The target is thioredoxin domain-containing protein 17 from Fasciola.

Target sequence: MAPSNLLIITLLWTATYAENVIDAGGAVIPTPVKTKRELIDAIARNEGKRIFILFKGTPENGIQWCSDCRNAQPFIDDALRQLPSDCVFLTVHVGNLVEWKNADNEFRNIPDLNVDSVPTLVDYSRRRILNLEQNPNTQRIVSFFHGS

Starting minibinder sequence: QFALSAADREYARRQWRRRKRRQRAYRREDLRQLRRLRRRMREIAQSGGGEDSEARRERRRQLYNTYRLIYFDMQQTEQENREADAEFRRAMRQ

Folding the sequences together gives this model.
């Protein structure tokens, strides 16, 4: 019996898999932020990390009202597999359509963020914005994670 | 605005007291966070921490931005709280 072929295949598979995920140790926070208070607290808890914040519509009954948010989500999910290890990724649910269209929406009025559309990805640490309403693309988002 | 019944007044007082307790707790936490952020910024300025000087400057900038965010949010919240308190007092006088 020659178990070496199975061992070699297993070792090659393991080594290849490790290389593909070596730079994907970043923290994706699973609980969405729903208030400005929660966002501020999350930013403060993650001091010392690069912080990325996705602003998107709040799903109701499991249904996302924002079509651009729905279109972008698969590319965002794919890009998150490559979130660098020094980064944290937060998701903000800005409200339903009525709440988001209100100019007094608290997420439209956060100092220094200038979020006026969804989906929007913010590099909080470097004050950069990526509008994902059009042309969502995994590589564009991954490049945004690495840019300065 | 319609005049409040005695029961409505008691309910409104209970809700106002709950709001005030929550406001005091948030203010305590915000002040704790502001002190923590100042301490962290001083620590980065005093030690290399194993990071290069550009990474250290960027981390300190992020802490300062977060300090500003908390500070200005506190000021806005306190103004909103003053306005809500005035509304409550007006309602209780009717």
């Amino acid at each position: 019996m020659a178990p070496s072929n199975l061992l070699i295949i297993t070792l090659l598979w393991t080594a290849t898999y490790a290389e593909n995920v070596i730079d994907a140790g970043g923290a994706v926070i699973p609980t969405p932020v729903k208030t400005k208070r929660e966002l501020i607290d999350a930013i403060a808890r993650n001091e010392g990390k690069r912080i990325f914040i996705l602003f998107k519509g709040t799903p109701e009954n499991g249904i996302q009202w924002c079509s651009d948010c729905r279109n972008a989500q698969p590319f965002i999910d794919d890009a998150l597999r490559q979130l660098p290890s020094d980064c944290v990724f937060l998701t903000v649910h800005v409200g339903n359509l009525v709440e988001w269209k209100n100019a007094d929406n608290e997420f439209r009025n956060i100092p220094d963020l200038n979020v006026d559309s969804v989906p929007t990805l913010v590099d909080y640490s470097r004050r950069r914005i990526l509008n994902l309403e059009q042309n969502p693309n995994t590589q564009r988002i991954v490049s945004f994670f690495h840019g300065s | 605005q319609f005049a409040l019944s005695a029961a409505d007044r008691e309910y409104a007082r209970r809700q106002w007291r709950r709001r005030k307790r929550r406001q005091r707790a948030y203010r305590r936490e915000d002040l704790r966070q502001l002190r923590r952020l100042r301490r962290r910024m001083r620590e980065i300025a005093q030690s290399g921490g194993g990071e290069d000087s550009e990474a250290r400057r960027e981390r300190r900038r992020q802490l300062y931005n977060t300090y500003r965010l908390i500070y200005f949010d506190m000021q806005q919240t306190e103004q909103e709280n003053r306005e809500a308190d005035a509304e409550f007092r007006r309602a209780m006088r009717q």

All structures and binding outcomes here are predictions from computer models, not measurements.

The first design swaps binder glutamine 62 to arginine and aspartate 73 to tyrosine, both in helix 2, and is predicted to bind worse than the start. Gln62 had hydrogen bonded to target Ser125 and the Lys49 backbone, while Asp73 formed a salt bridge with target Lys36. No reliable pose emerges, so what replaces these contacts is unknown.

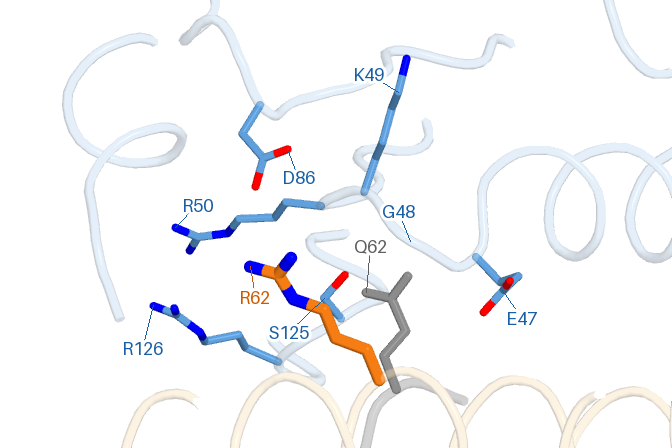
Glutamine 62 to arginine near target Lys49 and Ser125, with the old side chain gray, the new one orange and target residues blue. The close-ups each come from a single predicted structure, whose polar contacts are dashed; only those that persist from model to model count as bonds in the text.

Swapping glutamate 58 to leucine and glutamine 76 to methionine in helix 2 leaves predicted binding about the same. Position 58 trades a salt bridge with target Arg126 for packing against Arg50 and Ser125. Position 76 trades a hydrogen bond to target Lys36 for contact with Asn109. The new packing may offset the lost polar bonds, and the start remains the incumbent.

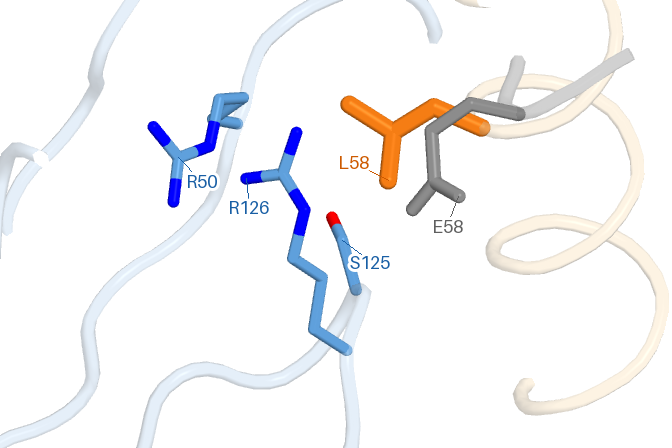
Glutamate 58 to leucine, with target Arg50, Ser125 and Arg126.

With arginine 36 to alanine in helix 1 and asparagine 65 to aspartate in helix 2, the binder is predicted to bind worse. Arg36 had bonded to target Glu47 and the Ala44 backbone, and Asn65 to target Arg127. Aspartate might seem a natural partner for that arginine, but the model cannot place this design with confidence.

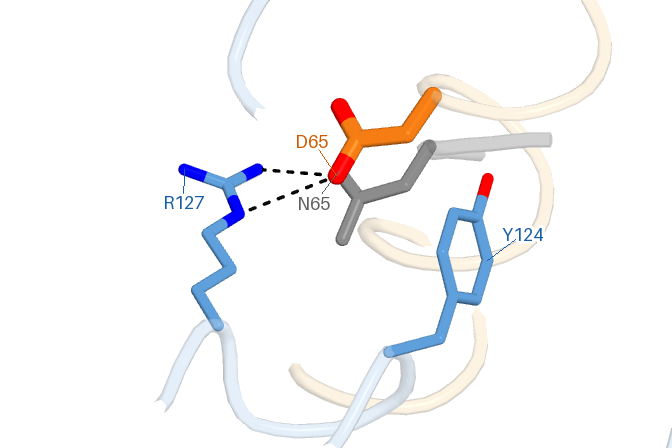
Asparagine 65 to aspartate, with target Tyr124 and Arg127.

The next design, glutamate 29 to isoleucine in helix 1 with asparagine 65 to arginine, is predicted to bind better and becomes the incumbent. Neither residue at 29 holds a target contact, which points to Arg65 without isolating it. Its long side chain hydrogen bonds to the backbone of target Asp112 and Tyr124 and lies against Tyr124 and Arg127, apparently outweighing the latter's like charge.

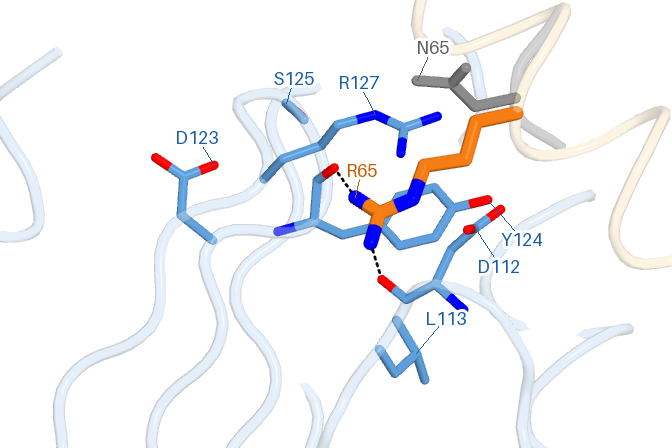
Asparagine 65 to arginine, with target Asp112, Tyr124 and Arg127.

Aspartate 30 to serine in helix 1, paired with threonine 77 to glutamate in helix 2, gives a design predicted to bind better, and both swaps are kept. Position 30 loses its salt bridge to target Arg37, which Glu77 only grazes, while binder Gln33 gains a hydrogen bond to target Asp41. These contacts do not clearly explain the gain.

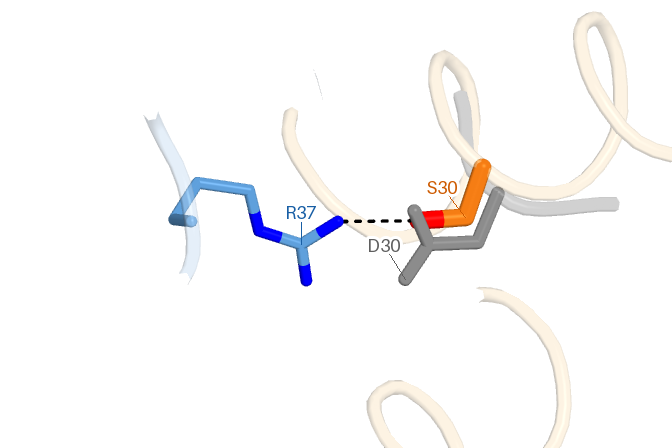
Aspartate 30 to serine, with target Arg37.

Swapping glutamate 58 to arginine and leucine 63 to asparagine in helix 2 improves predicted binding, making a new incumbent. Asn63 adds a hydrogen bond to target Glu47, where leucine only packed. Arg58 rests against target Arg126 despite replacing a salt bridge with like charges. Together with the leucine result, this suggests that position 58 needs no acid.

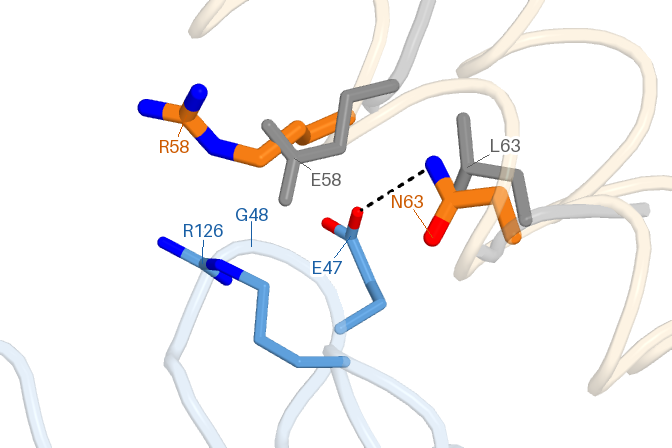
Glutamate 58 to arginine and leucine 63 to asparagine, with target Glu47, Gly48 and Arg126.

A design with arginine 40 to histidine in helix 1 and threonine 66 to valine in helix 2 is predicted to bind far worse. His40 offers target Glu47 a hydrogen bond in place of a salt bridge. Val66 still packs against target Ile43 and Ala44 but lacks threonine's hydroxyl, and hydrogen bonding to Tyr124 disappears. Either loss could be responsible.

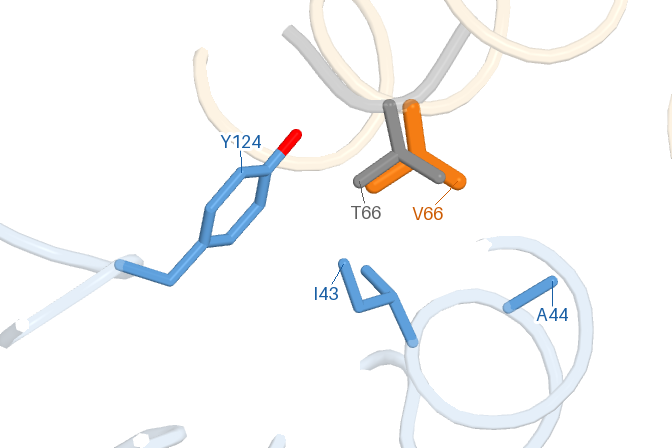
Threonine 66 to valine, with target Ile43, Ala44 and Tyr124.

Arginine 36 to methionine with arginine 65 to tryptophan makes no clear difference to predicted binding, so the incumbent stays. Met36 exchanges a hydrogen bond to the target Ala44 backbone for packing on Glu47. Trp65 gives up arginine's backbone hydrogen bonds and a salt bridge now seen with target Asp112, but still lies against Arg127. A broad ring without a repelling charge may compensate.

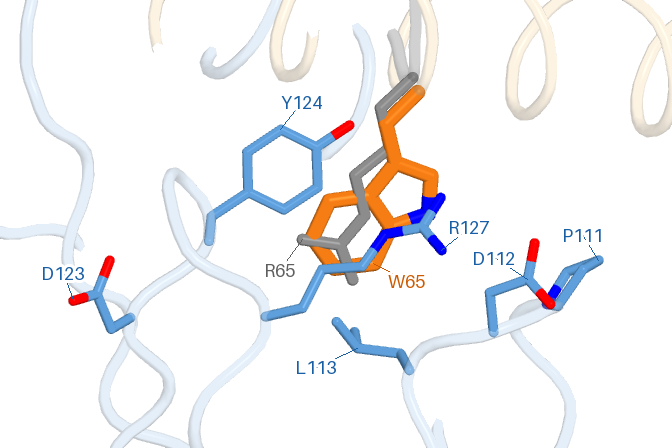
Arginine 65 to tryptophan, with target Asp112, Tyr124 and Arg127.

When arginine 40 to glutamate accompanies glutamine 76 to glutamate, the design is predicted to bind worse. Glu76 turns a glancing contact with target Lys36 into a salt bridge. However, Glu40 faces target Glu47 with like charge where arginine attracted it, and binder Asn63 loses its bond to Glu47. Repulsion is a plausible cause.

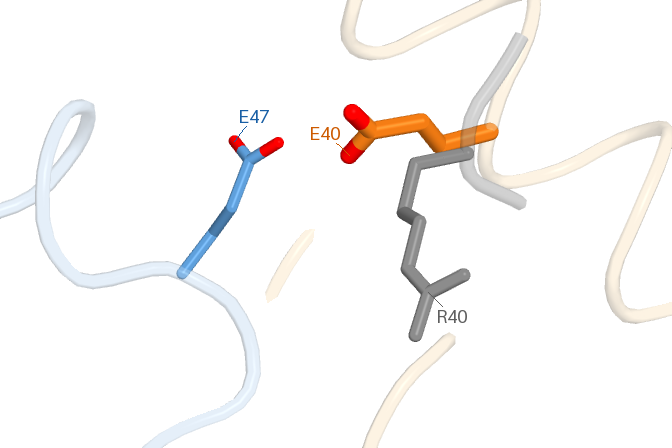
Arginine 40 to glutamate, with target Glu47.

Glutamine 33 to arginine in helix 1, together with arginine 65 to isoleucine, is predicted to bind much worse. Arg33 replaces hydrogen bonds to target Arg37 and Asp41 with a salt bridge to Asp41. Ile65 still touches target Tyr124 and Arg127, but may be too small to make up for arginine's polar bonds as tryptophan perhaps does.

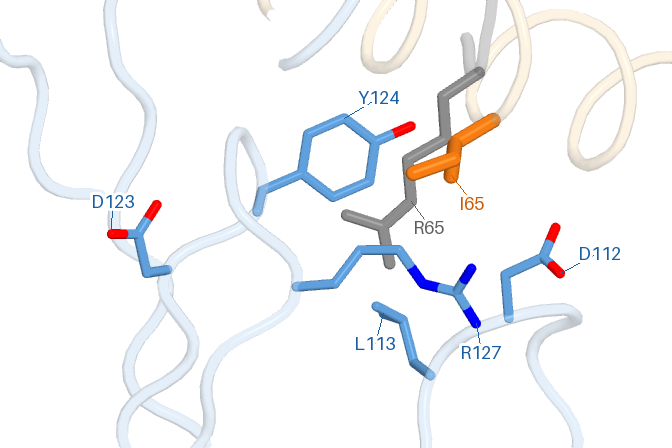
Arginine 65 to isoleucine, with target Asp112, Tyr124 and Arg127.

For arginine 59 to histidine and aspartate 73 to glutamate, both in helix 2, predicted binding falls sharply. Arg59 had only brushed target Gly48, whereas Asp73 paired with Lys36 and packed against Ile40. Glutamate keeps the charge and adds length, but without a dependable pose the cause remains open.

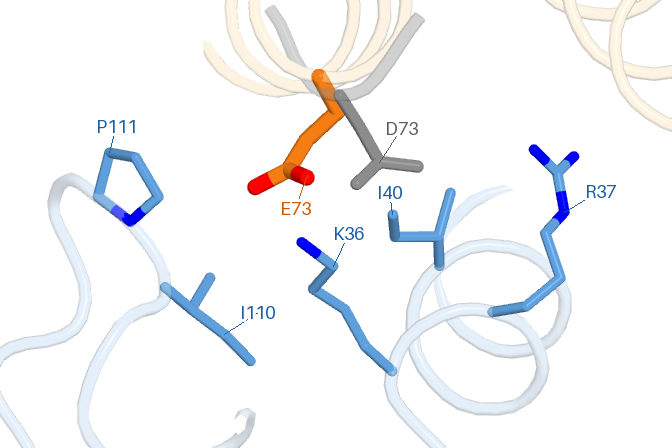
Aspartate 73 to glutamate, laid onto the incumbent's pose, with target Lys36, Arg37 and Ile40.

The design combining arginine 65 to glutamine with aspartate 73 to tyrosine is predicted to bind far worse. Gln65 keeps hydrogen bonding to the target Tyr124 backbone but no longer bonds to Asp112. Tyr73 stays against target Lys36 and Ile40 and reaches the Glu106 backbone, at the cost of the Lys36 salt bridge. Both designs containing Tyr73 fall behind, hinting that its ring fits poorly.

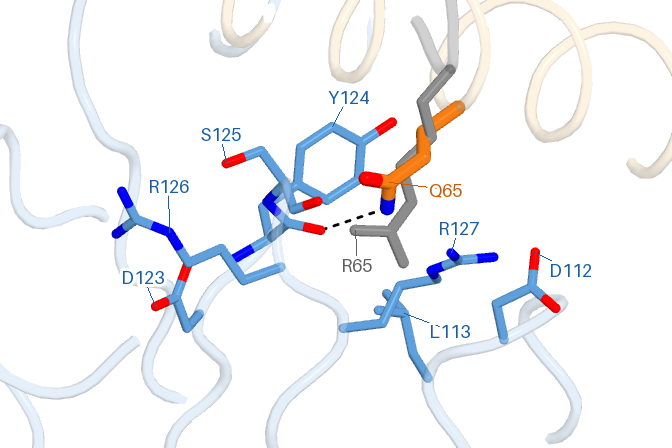
Arginine 65 to glutamine, with target Asp112, Tyr124 and Arg127.

Swapping tyrosine 26 to tryptophan in helix 1 and leucine 69 to methionine in helix 2 greatly weakens predicted binding. Trp26 stays against target Arg37 without tyrosine's hydrogen bond. Met69 extends leucine's contact with target Ile40 to Ile110 and Tyr124, while binder Arg65 loses its salt bridge to target Asp112. The wider packing may disturb neighboring bonds.

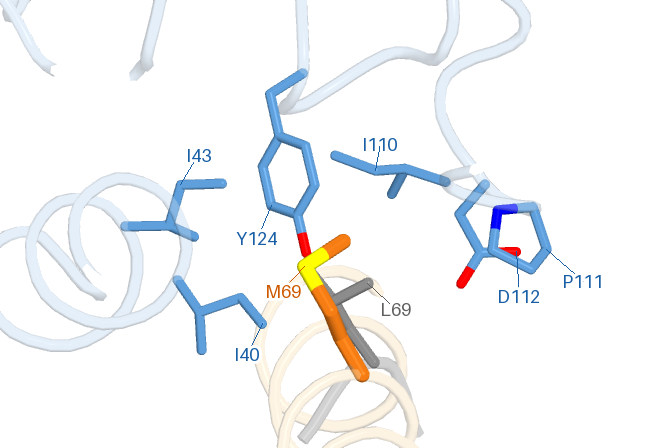
Leucine 69 to methionine, with target Ile40, Ile110 and Tyr124.

With arginine 65 to alanine and aspartate 73 to glutamine, the binder is predicted to bind much worse. Alanine is too short to reproduce arginine's bonds around target Asp112 and Tyr124, and glutamine has no charge to pair with target Lys36. The pose is uncertain, so this explanation rests on chemistry alone.

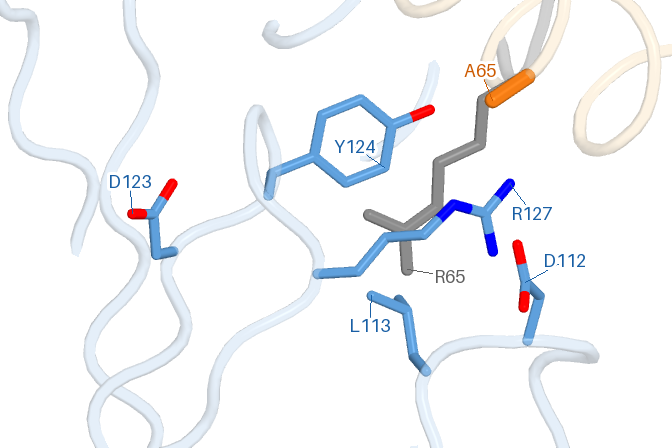
Arginine 65 to alanine, laid onto the incumbent's pose, with target Asp112, Tyr124 and Arg127.

Glutamine 33 to histidine, with isoleucine 70 to valine in helix 2, is predicted to bind better, and both swaps carry forward. His33 keeps the hydrogen bond to target Asp41, drops that to Arg37 and adds packing on Ala44. The smaller Val70 still meets target Ile40. Binder Leu37 and Gln62 now pack against target Glu47 as binder Arg40 loses its salt bridge, so the helices may seat more favorably.

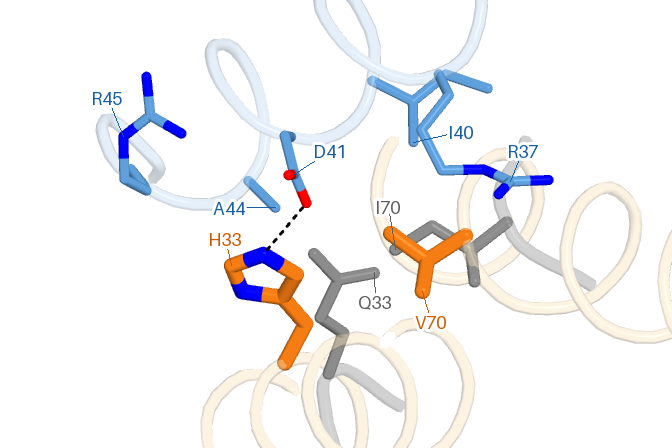
Glutamine 33 to histidine and isoleucine 70 to valine, with target Ile40, Asp41 and Ala44.

A design swapping glutamine 62 to lysine and valine 70 back to isoleucine is predicted to bind far worse. Ile70 meets target Ile40 as valine did. Lys62 bonds to the backbone of target Glu47 and Lys49 but loses the hydrogen bond to Ser125. Since the Arg62 design also falls behind, this site may prefer a neutral amide to a long, basic side chain.

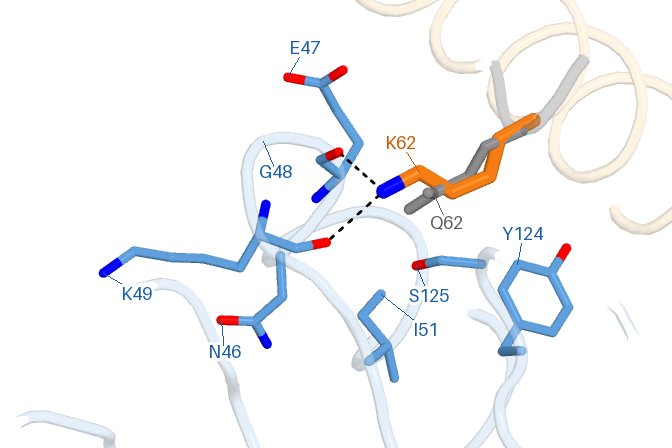
Glutamine 62 to lysine, with target Glu47, Lys49 and Ser125.

Tyrosine 26 to asparagine with aspartate 73 to leucine yields a design predicted to bind better, which replaces the incumbent. Asn26 keeps the packing against target Arg37. Leu73 gives up the salt bridge and nestles against target Lys36, Arg37 and Ile40, while binder Phe72 gains contact with target Pro111. Leucine plausibly suits Ile40 and the nonpolar stems of the basic residues better than tyrosine, glutamate or glutamine, though its effect is not isolated.

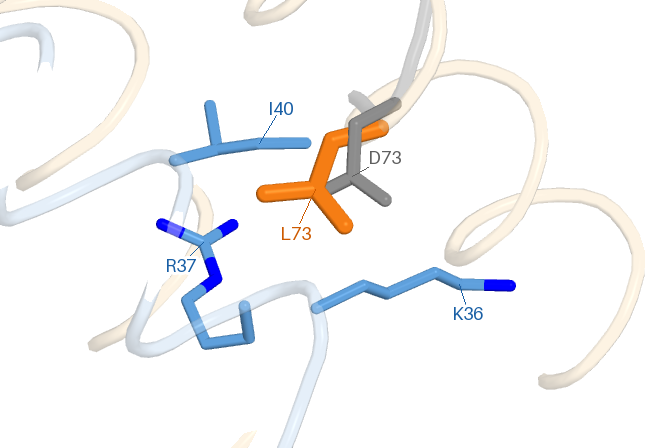
Aspartate 73 to leucine, with target Lys36, Arg37 and Ile40.

This design is the best overall. Its modeled interface is confident, and it is predicted to bind far better than the start.

Final sequence: QFALSAADREYARRQWRRRKRRQRANRRISLRHLRRLRRRMREIAQSGGGEDSEARRRRRRQNYRTYRLVYFLMQQEEQENREADAEFRRAMRQ

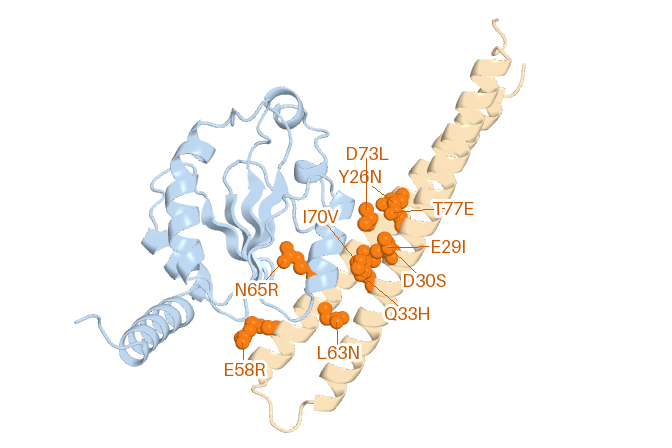
The final complex, with the target pale blue, the binder pale orange and side chains that differ from the start as orange spheres.

The predictions favor a binder whose helix 2 carries most of the interface, although paired swaps make each preference an inference. They favor aliphatic Leu69 and Leu73 over target Ile40, and Thr66 against target Ile43 and Ala44 with its hydroxyl available for bonding. Binder position 62 suits a neutral amide that reaches target Ser125 and the Lys49 backbone. Position 65 suits a large side chain against target Arg127, with arginine also bonding to Asp112 and Tyr124. Binder His33 at target Asp41, Asn63 at Glu47, and Gln76 and Glu77 at Lys36 and Arg37 supply polar support.

The predictions disfavor small or medium side chains at binder position 65, basic ones at 62, valine at 66, an acid at 40, and tyrosine, glutamate or glutamine at 73. Charge pairing alone is a poor guide, since designs that give up salt bridges at 30, 58 and 73 are predicted to bind better.